# Sequence changes in a minibinder against an Actinomycetes N-acetyltransferase domain-containing protein

Target: MADVTVQDDPAQSRYDALLGGGLAGFAAYRLQPDAVVFTHTEVDPAFEGQGIGGALARGALDDVRARGLAVVPLCPFIRAWIERHPDYADLVRS

Starting binder: SEREREVRRLYREFDELVDELVALDDVALTPEERRVYERADQRVPSPEFLERPDRASDEDVERMRRAVEEFRRLVEERVRARAAAR

Structure prediction before any mutation:
Amino acid sequence: MADVTVQDDPAQSRYDALLGGGLAGFAAYRLQPDAVVFTHTEVDPAFEGQGIGGALARGALDDVRARGLAVVPLCPFIRAWIERHPDYADLVRS
Amino acid sequence: SEREREVRRLYREFDELVDELVALDDVALTPEERRVYERADQRVPSPEFLERPDRASDEDVERMRRAVEEFRRLVEERVRARAAAR
Repeated sequence: MADVTVQDDPAQSRYDALLGGGLAGFAAYRLQPDAVVFTHTEVDPAFEGQGIGGALARGALDDVRARGLAVVPLCPFIRAWIERHPDYADLVRS
Repeated sequence: SEREREVRRLYREFDELVDELVALDDVALTPEERRVYERADQRVPSPEFLERPDRASDEDVERMRRAVEEFRRLVEERVRARAAAR
């Protein structure tokens, strides 16, 4: 079982997925006053198939909800993930 | 290498174009605009996980360049439209 930690890295404008303290993936964003605009998501090819992308999406979106912000999913990975997880659909700003 | 420099340049241009797009505030893309964005996003790797750039073919680099060029045109059209609406 992979222990993935997802945390905001505001200096780099991205959420990082950390595995064993190393960067395994990230979801880049830009802020608007009422929303987090997710622009680009990558997972290190070395960790593909280990659920890193899903953990990243869930962790990032849970954090955005806790902050009371909306989401604009320009990033295809986050958009597709939300489509598969409709409990998160309420975050999406039109 | 020359190929590596071009890949990094294309990533930087993509990132700058994203900044310009988001600065327009209205990021609701049409389905066609979304496809243009997604092609650029999918084809231009970030430096964080960039596998050996010298292994990318000239064809790979050309596909990246074309995708970024399409995205540039999208952003330029949006910027011009905003300016004309003033």

The site spanned the target's strands and neighbouring residues. Helix 1 of the 86-residue binder lay against target R30, Q32, V37 and T39, and the next loop reached V72 and L74. Helix 2 met target H40, P76 and R79, and a second loop covered R14, L23, F26 and E42 to P45.

All structures and effects on binding were computed, not measured. Each mutant was made from, and compared with, the best design so far, called the reference. All changes were in the binder.

## 1. R34S + Y37L + P45L + S46W

The binder was altered by R34S + Y37L + P45L + S46W, and its predicted grip loosened. In helix 2, S34 touched target P76 instead of R79, and L37 lacked the hydroxyl for tyrosine's hydrogen bond to the target T39 backbone. Loop residues L45 and W46 made no lasting contact, whereas S46 had engaged target F26 and E42. The binder also docked differently, obscuring individual effects.

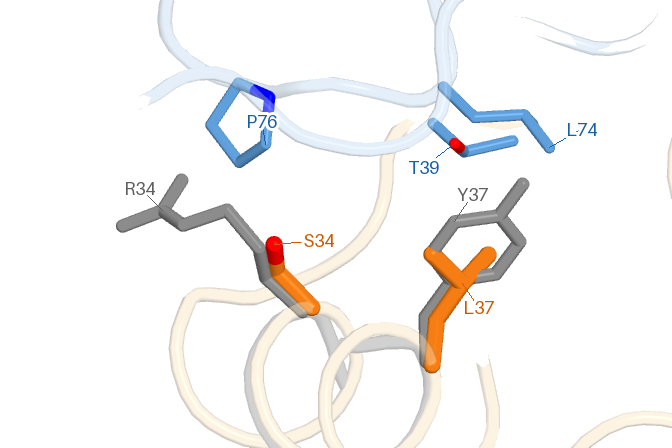
Y37L and R34S near target T39, L74 and P76, with the old binder overlaid on the new pose (old side chains gray, new orange, target blue). These views use one predicted model apiece and draw its polar contacts as dashes; the discussion ignores those that don't recur across predictions.

## 2. D25M + F49Y

For this binder, D25M + F49Y was predicted to be roughly binding-neutral. Loop residue M25 kept the backbone hydrogen bond to target Q32 and reached L74. Y49 retained target F26, E42 and D44 but lost phenylalanine's contacts with L23, G25, V43 and P45. Gains and losses may have cancelled.

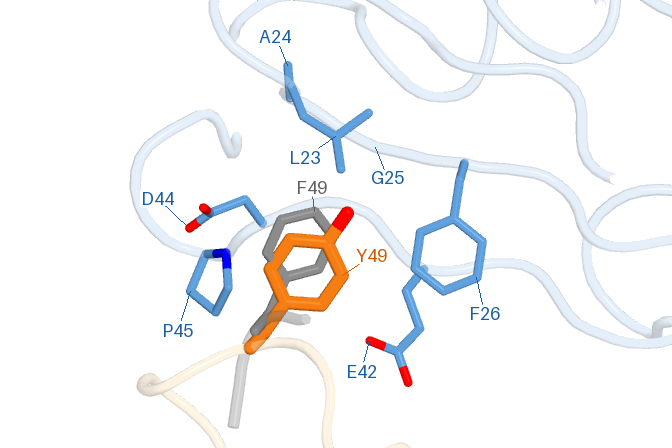
F49Y beside target L23, F26, E42, D44 and P45.

## 3. D41H + P45K

Computed affinity following D41H + P45K decreased. H41, in helix 2, still hydrogen-bonded to target H40, and loop residue K45 now lay against that histidine. However, the binder shifted, breaking the salt bridges from its D15 and E48 to target R30 and R14, which probably outweighed the new contact.

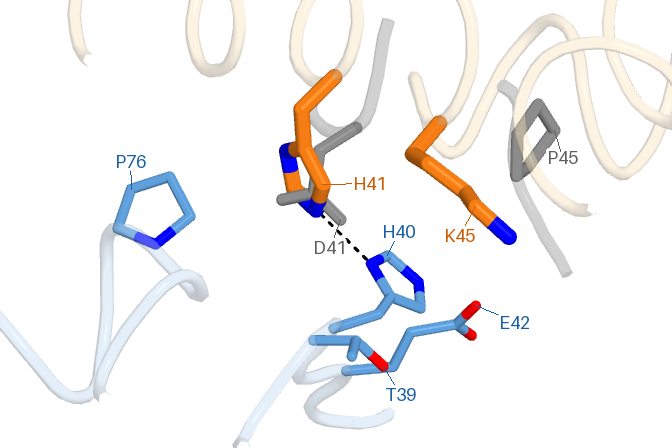
D41H and P45K near target T39, H40, E42 and P76.

## 4. D15T + V18L + D19P + E48S

With D15T + V18L + D19P + E48S in place, the binder was expected to bind far worse. L18 still met target T39, but the other changes removed the salt bridges from helix 1 to target R30 and from the second loop to R14. Proline, lacking a backbone NH, may also have disturbed helix 1.

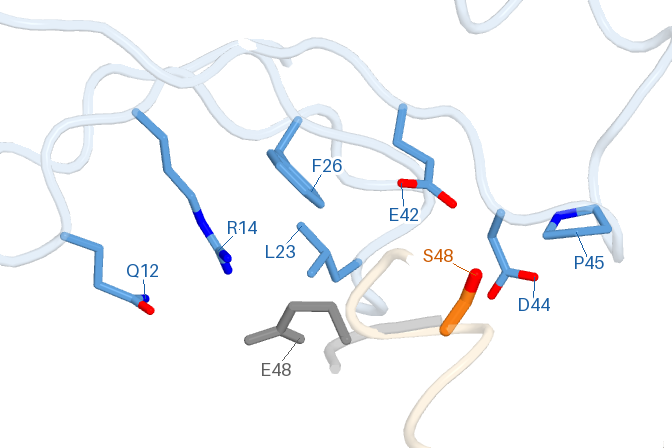
E48S near target R14, L23 and F26.

## 5. V22I + D25E + V27N + D41G

The changes V22I + D25E + V27N + D41G weakened the modelled grip. Positions 22 and 25, around the end of helix 1, both lost their backbone hydrogen bonds to target Q32. Polar N27 largely withdrew from the hydrophobic target V72 and L74, and G41 had no side chain to offer target H40. Any of these losses could have contributed.

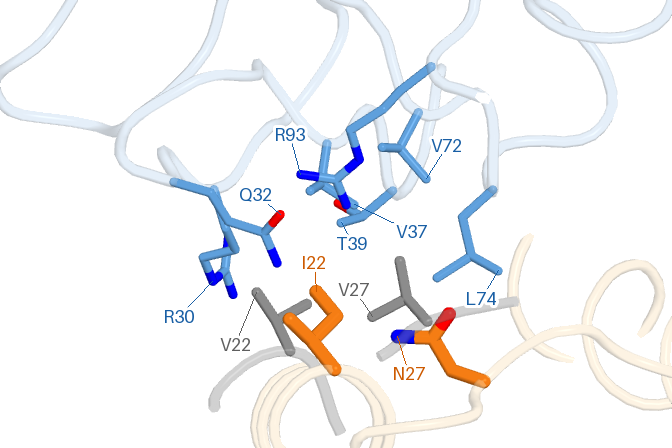
V22I and V27N near target R30, Q32, V37, V72 and L74.

## 6. V27L + A28S

V27L + A28S helped predicted binding, and this mutant became the reference. In the first loop, L27 lay against target V37 and V72, where valine had touched V72 and L74. Position 28 stayed clear of the target. The longer leucine probably suited this hydrophobic patch better, although it was not tested alone.

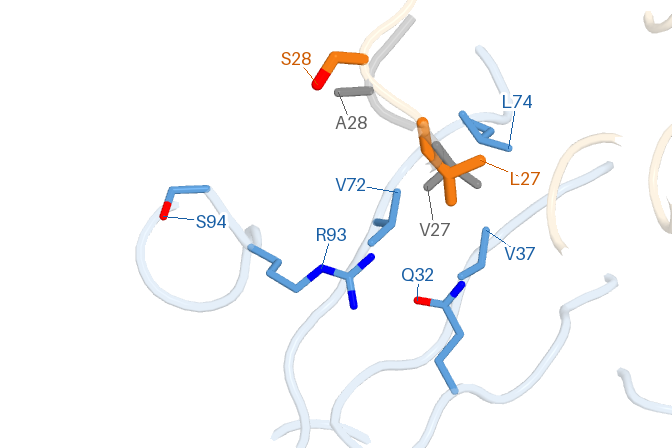
V27L and A28S near target Q32, V37, V72 and L74.

## 7. V18I + D19I + R34K + D41W

Predicted affinity after V18I + D19I + R34K + D41W fell sharply. The binder could not be placed reliably, so its new contacts were unknown. Chemically, I19 could not replace the salt bridge to target R30, and W41 put a bulky ring where a small polar group had met target H40.

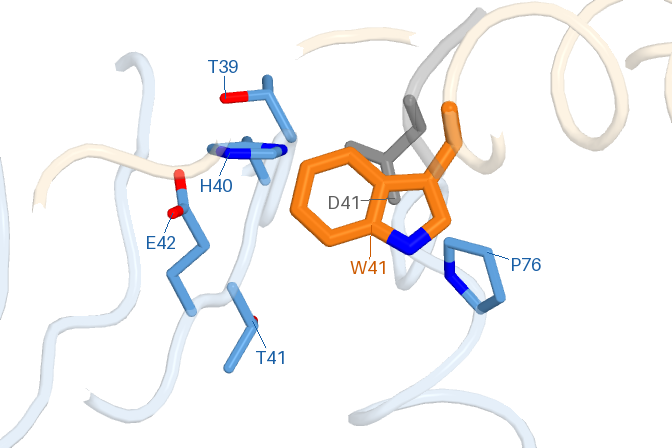
D41W overlaid on the earlier design's pose, near target T39, H40 and P76.

## 8. P53I

Carrying P53I, the binder was expected to bind better, and it became the reference. Neither residue at this helix 3 position contacted the target. However, neighbouring binder R52 gained a salt bridge to target E42 and a contact with target P45. Removing the rigid proline may have let this segment settle differently.

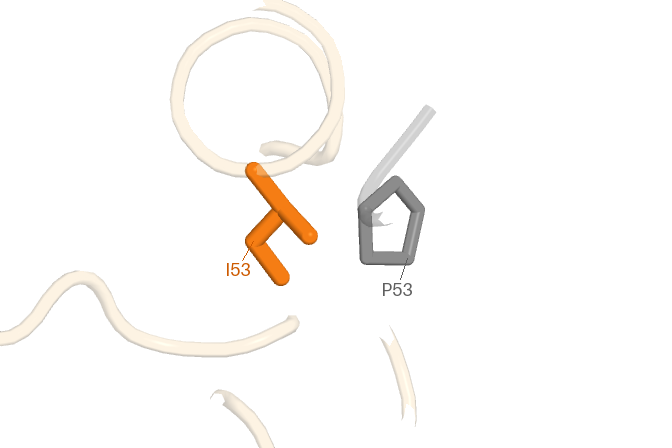
P53I, with no target residue close enough to be drawn.

## 9. L29V + R52W

The binder was altered by L29V + R52W, and its computed grip loosened greatly. The shorter V29, in the first loop, lost leucine's marginal contact with target L74. W52 gave up the salt bridge and only grazed target E42 and P45. Binder V22 also left target V37, and binder S46 lost a hydrogen bond to E42, suggesting a wider disturbance.

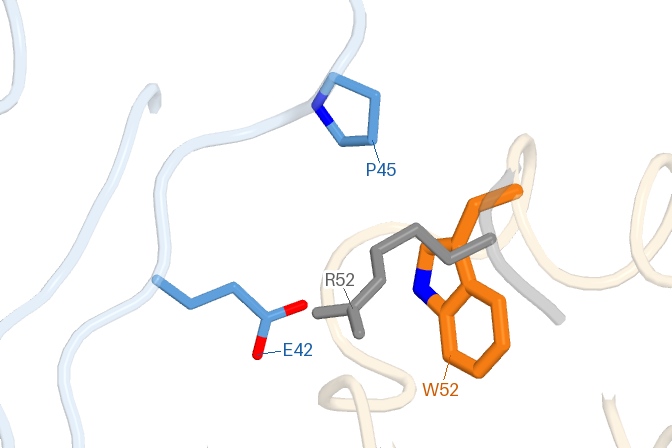
R52W beside target E42 and P45.

## 10. R34E + D41W

R34E + D41W strongly hindered predicted binding. E34 turned an unfavourable pairing of positive charges into a salt bridge with target R79. W41 still touched target H40 but lost the hydrogen bond to it and the contact with P76. Tryptophan at 41 was the likelier cause, having also appeared in mutant 7, but it was never isolated.

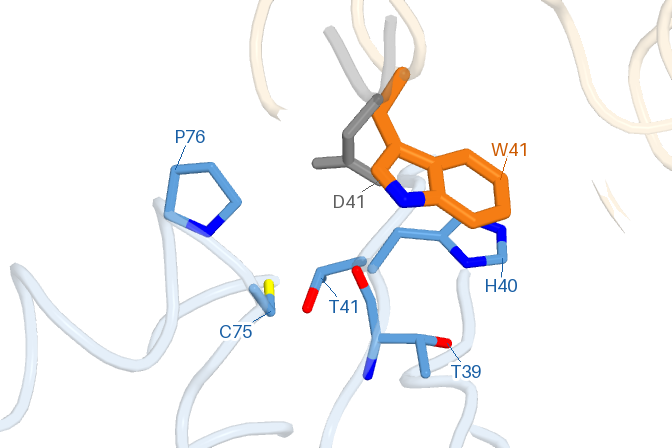
D41W near target T39, H40, C75 and P76.

## 11. R34W + D41S + E48Q + R52L

Modelled affinity following R34W + D41S + E48Q + R52L was roughly maintained. W34 lay against target L74 and R79, and the small S41 hydrogen-bonded to target H40. Q48 replaced the salt bridge to target R14 with a hydrogen bond, while L52 touched target E42 and P45. Retained contacts apparently made up for the missing charges.

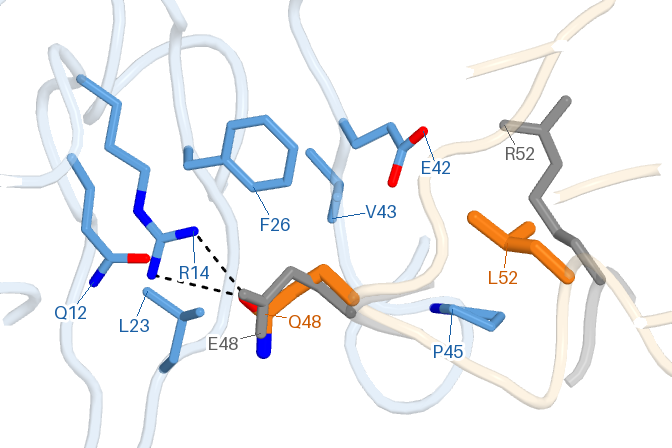
E48Q and R52L near target R14, L23, F26, E42 and P45.

## 12. Y11W + D25G + D58E + L74M

With Y11W + D25G + D58E + L74M, the binder was predicted to bind better and became the reference. W11, in helix 1, rested against target H40 as tyrosine had. G25 restored a backbone hydrogen bond to target Q32 that D25 had by then lost, perhaps through glycine's flexibility. Binder positions 58 and 74, in helix 4, lay outside the interface, and binder R52 lost its contacts. No single change could be credited.

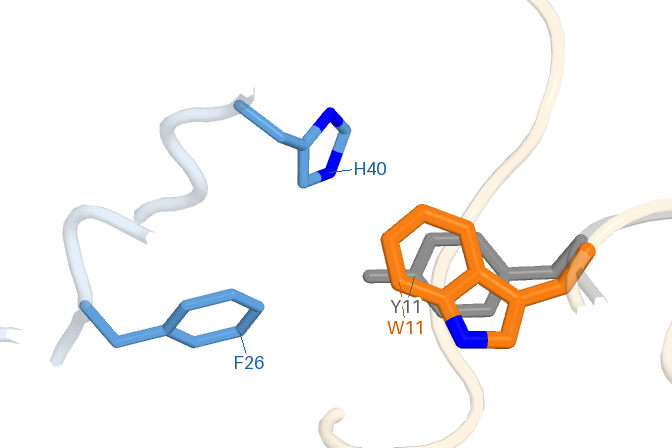
Y11W beside target F26 and H40.

## 13. D19N + V22P + R34K + D41E

The changes D19N + V22P + R34K + D41E greatly weakened the predicted grip. N19 reduced the salt bridge with target R30 to a hydrogen bond, P22 lost target Q32 and V37, and K34 left target R79. E41 added hydrogen bonds to target H40 and T41, but these apparently could not offset the losses, which included helix 1's hold on the strands.

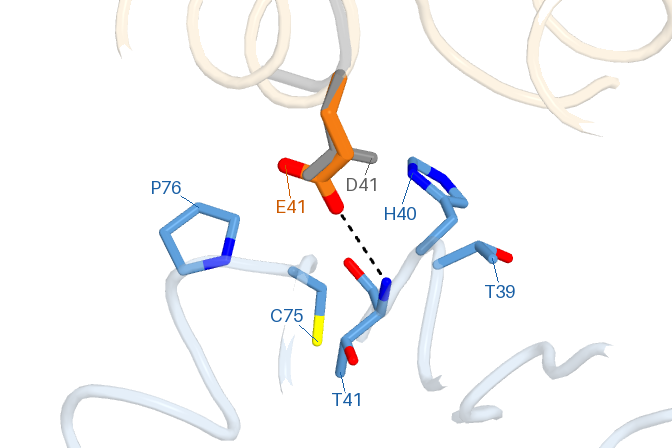
D41E near target T39, H40, T41 and P76.

## 14. D15G + E38Q + P45V + E51I

For this binder, D15G + E38Q + P45V + E51I was predicted to hinder binding severely. G15 and Q38 removed the salt bridges to target R30 and R79. V45 reached target H40, but binder W11 lost it. In helix 3, I51 relieved a likely repulsion from target D44 yet no longer touched target P45. The lost charge pairs were a plausible cause.

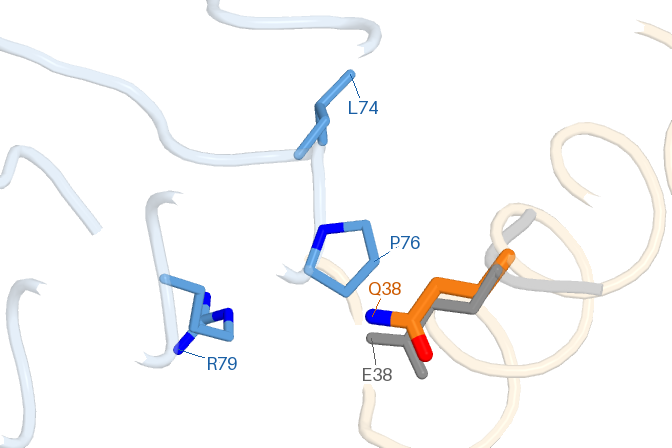
E38Q near target L74, P76 and R79.

## 15. V22F

Computed affinity following V22F decreased. The ring kept valine's contacts with target R30, Q32 and V37 and added L31. However, the backbone hydrogen bonds to Q32 from binder positions 22 and 25 disappeared, and binder L27 left target V72. The extra bulk probably pushed the adjoining loop away.

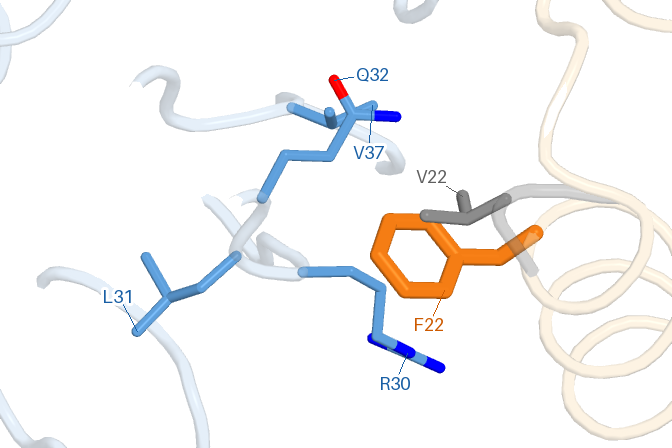
V22F among target R30, L31, Q32 and V37.

## 16. L29Y

With L29Y in place, the binder was expected to bind worse. Tyrosine touched target L74 as leucine had, but binder V22 and G25 both lost their backbone hydrogen bonds to target Q32. The larger residue may have displaced the first loop.

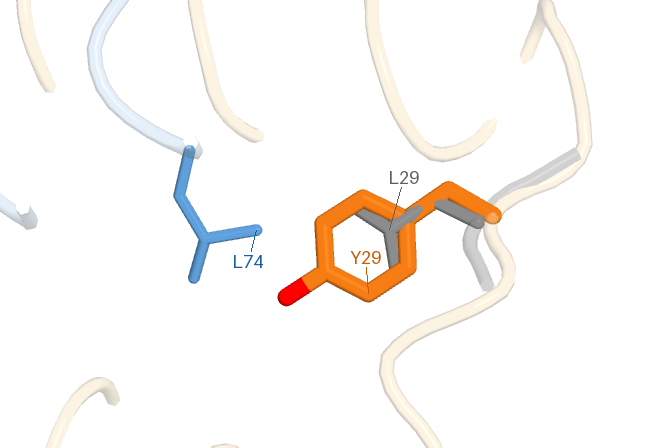
L29Y beside target L74.

## 17. E48M

The binder was altered by E48M, and its predicted grip stayed about the same. Methionine gave up the salt bridge but lay along target R14, L23 and F26. Together with Q48 in mutant 11, this suggested that reaching these residues mattered more than charge.

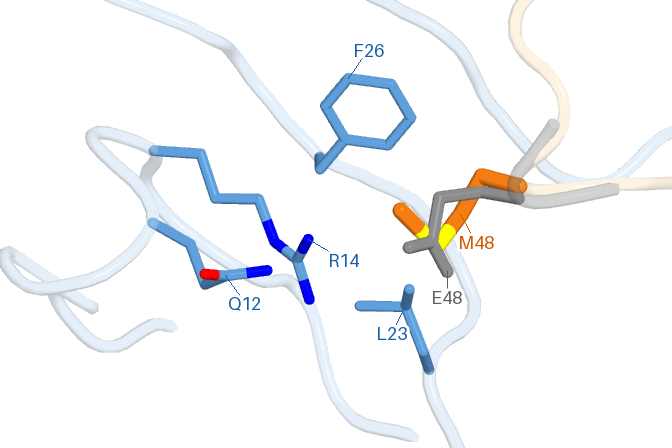
E48M near target Q12, R14, L23 and F26.

## 18. L21F + L27K

L21F + L27K hindered modelled binding. F21, in helix 1, made fuller contact with target L74, but K27 abandoned target V37 and V72, and binder G25 lost its bond to target Q32. Like asparagine in mutant 5, lysine probably suited the hydrophobic patch poorly.

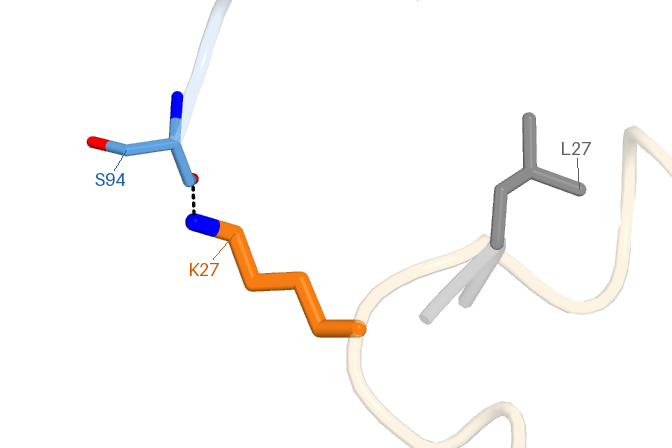
L27K near target S94, with the old binder overlaid on the new pose.

## 19. D15E + Y37L

Predicted affinity after D15E + Y37L dropped. Despite keeping its charge, the longer E15 only brushed target R30. L37 retained the contact with target L74 but lost the hydrogen bond to the T39 backbone. Either loss could have been responsible.

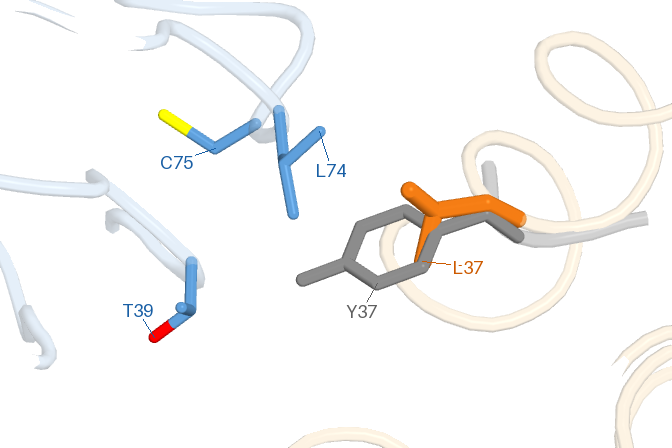
Y37L near target T39, L74 and C75.

## The resulting design

The best design was mutant 12, which carried Y11W + D25G + V27L + A28S + P53I + D58E + L74M. Its interface was modelled with confidence, and it was predicted to bind far better than the starting binder.

Final binder: SEREREVRRLWREFDELVDELVALGDLSLTPEERRVYERADQRVPSPEFLERIDRASEEDVERMRRAVEEFRRMVEERVRARAAAR

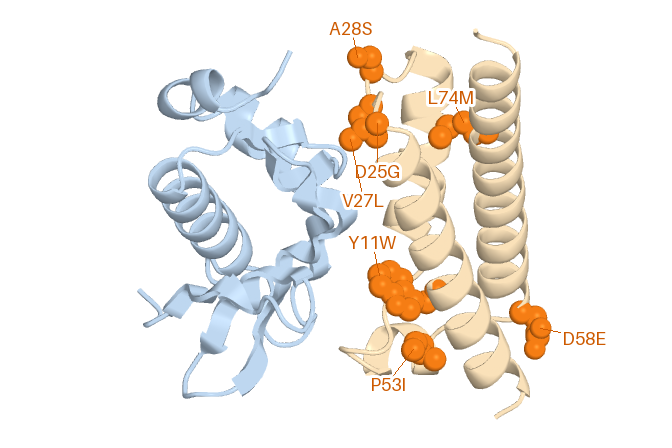
The final complex, with the target pale blue, the binder pale orange and side chains that differ from the start as orange spheres.

## What the predictions favoured

Along the target's strands, the predictions favoured aspartates at binder positions 15 and 19 facing R30, and a compact V22 that, with G25, left the backbone free to bond to Q32. Leucines at binder positions 27 and 29 suited the hydrophobic target V37, V72 and L74.

In helix 2, they favoured Y37 for the target T39 backbone, an acidic residue at 38 for R79, and a small hydrogen-bonding residue at 41 for H40, which was also flanked by the binder's aromatic residue 11. In the second loop, S46 bonded to target E42, position 48 accepted long side chains with or without charge, and an aromatic residue at 49 covered target F26 and its neighbours. Many of these preferences rested on combined changes and remained tentative.

The features to avoid were aromatic bulk at binder positions 22, 29 and probably 41, polar residues at 27, proline in the contacting part of helix 1, and loss of the charge pairs with target R30. A new local contact did not improve predicted binding when it came at the expense of the Q32 or R30 anchors.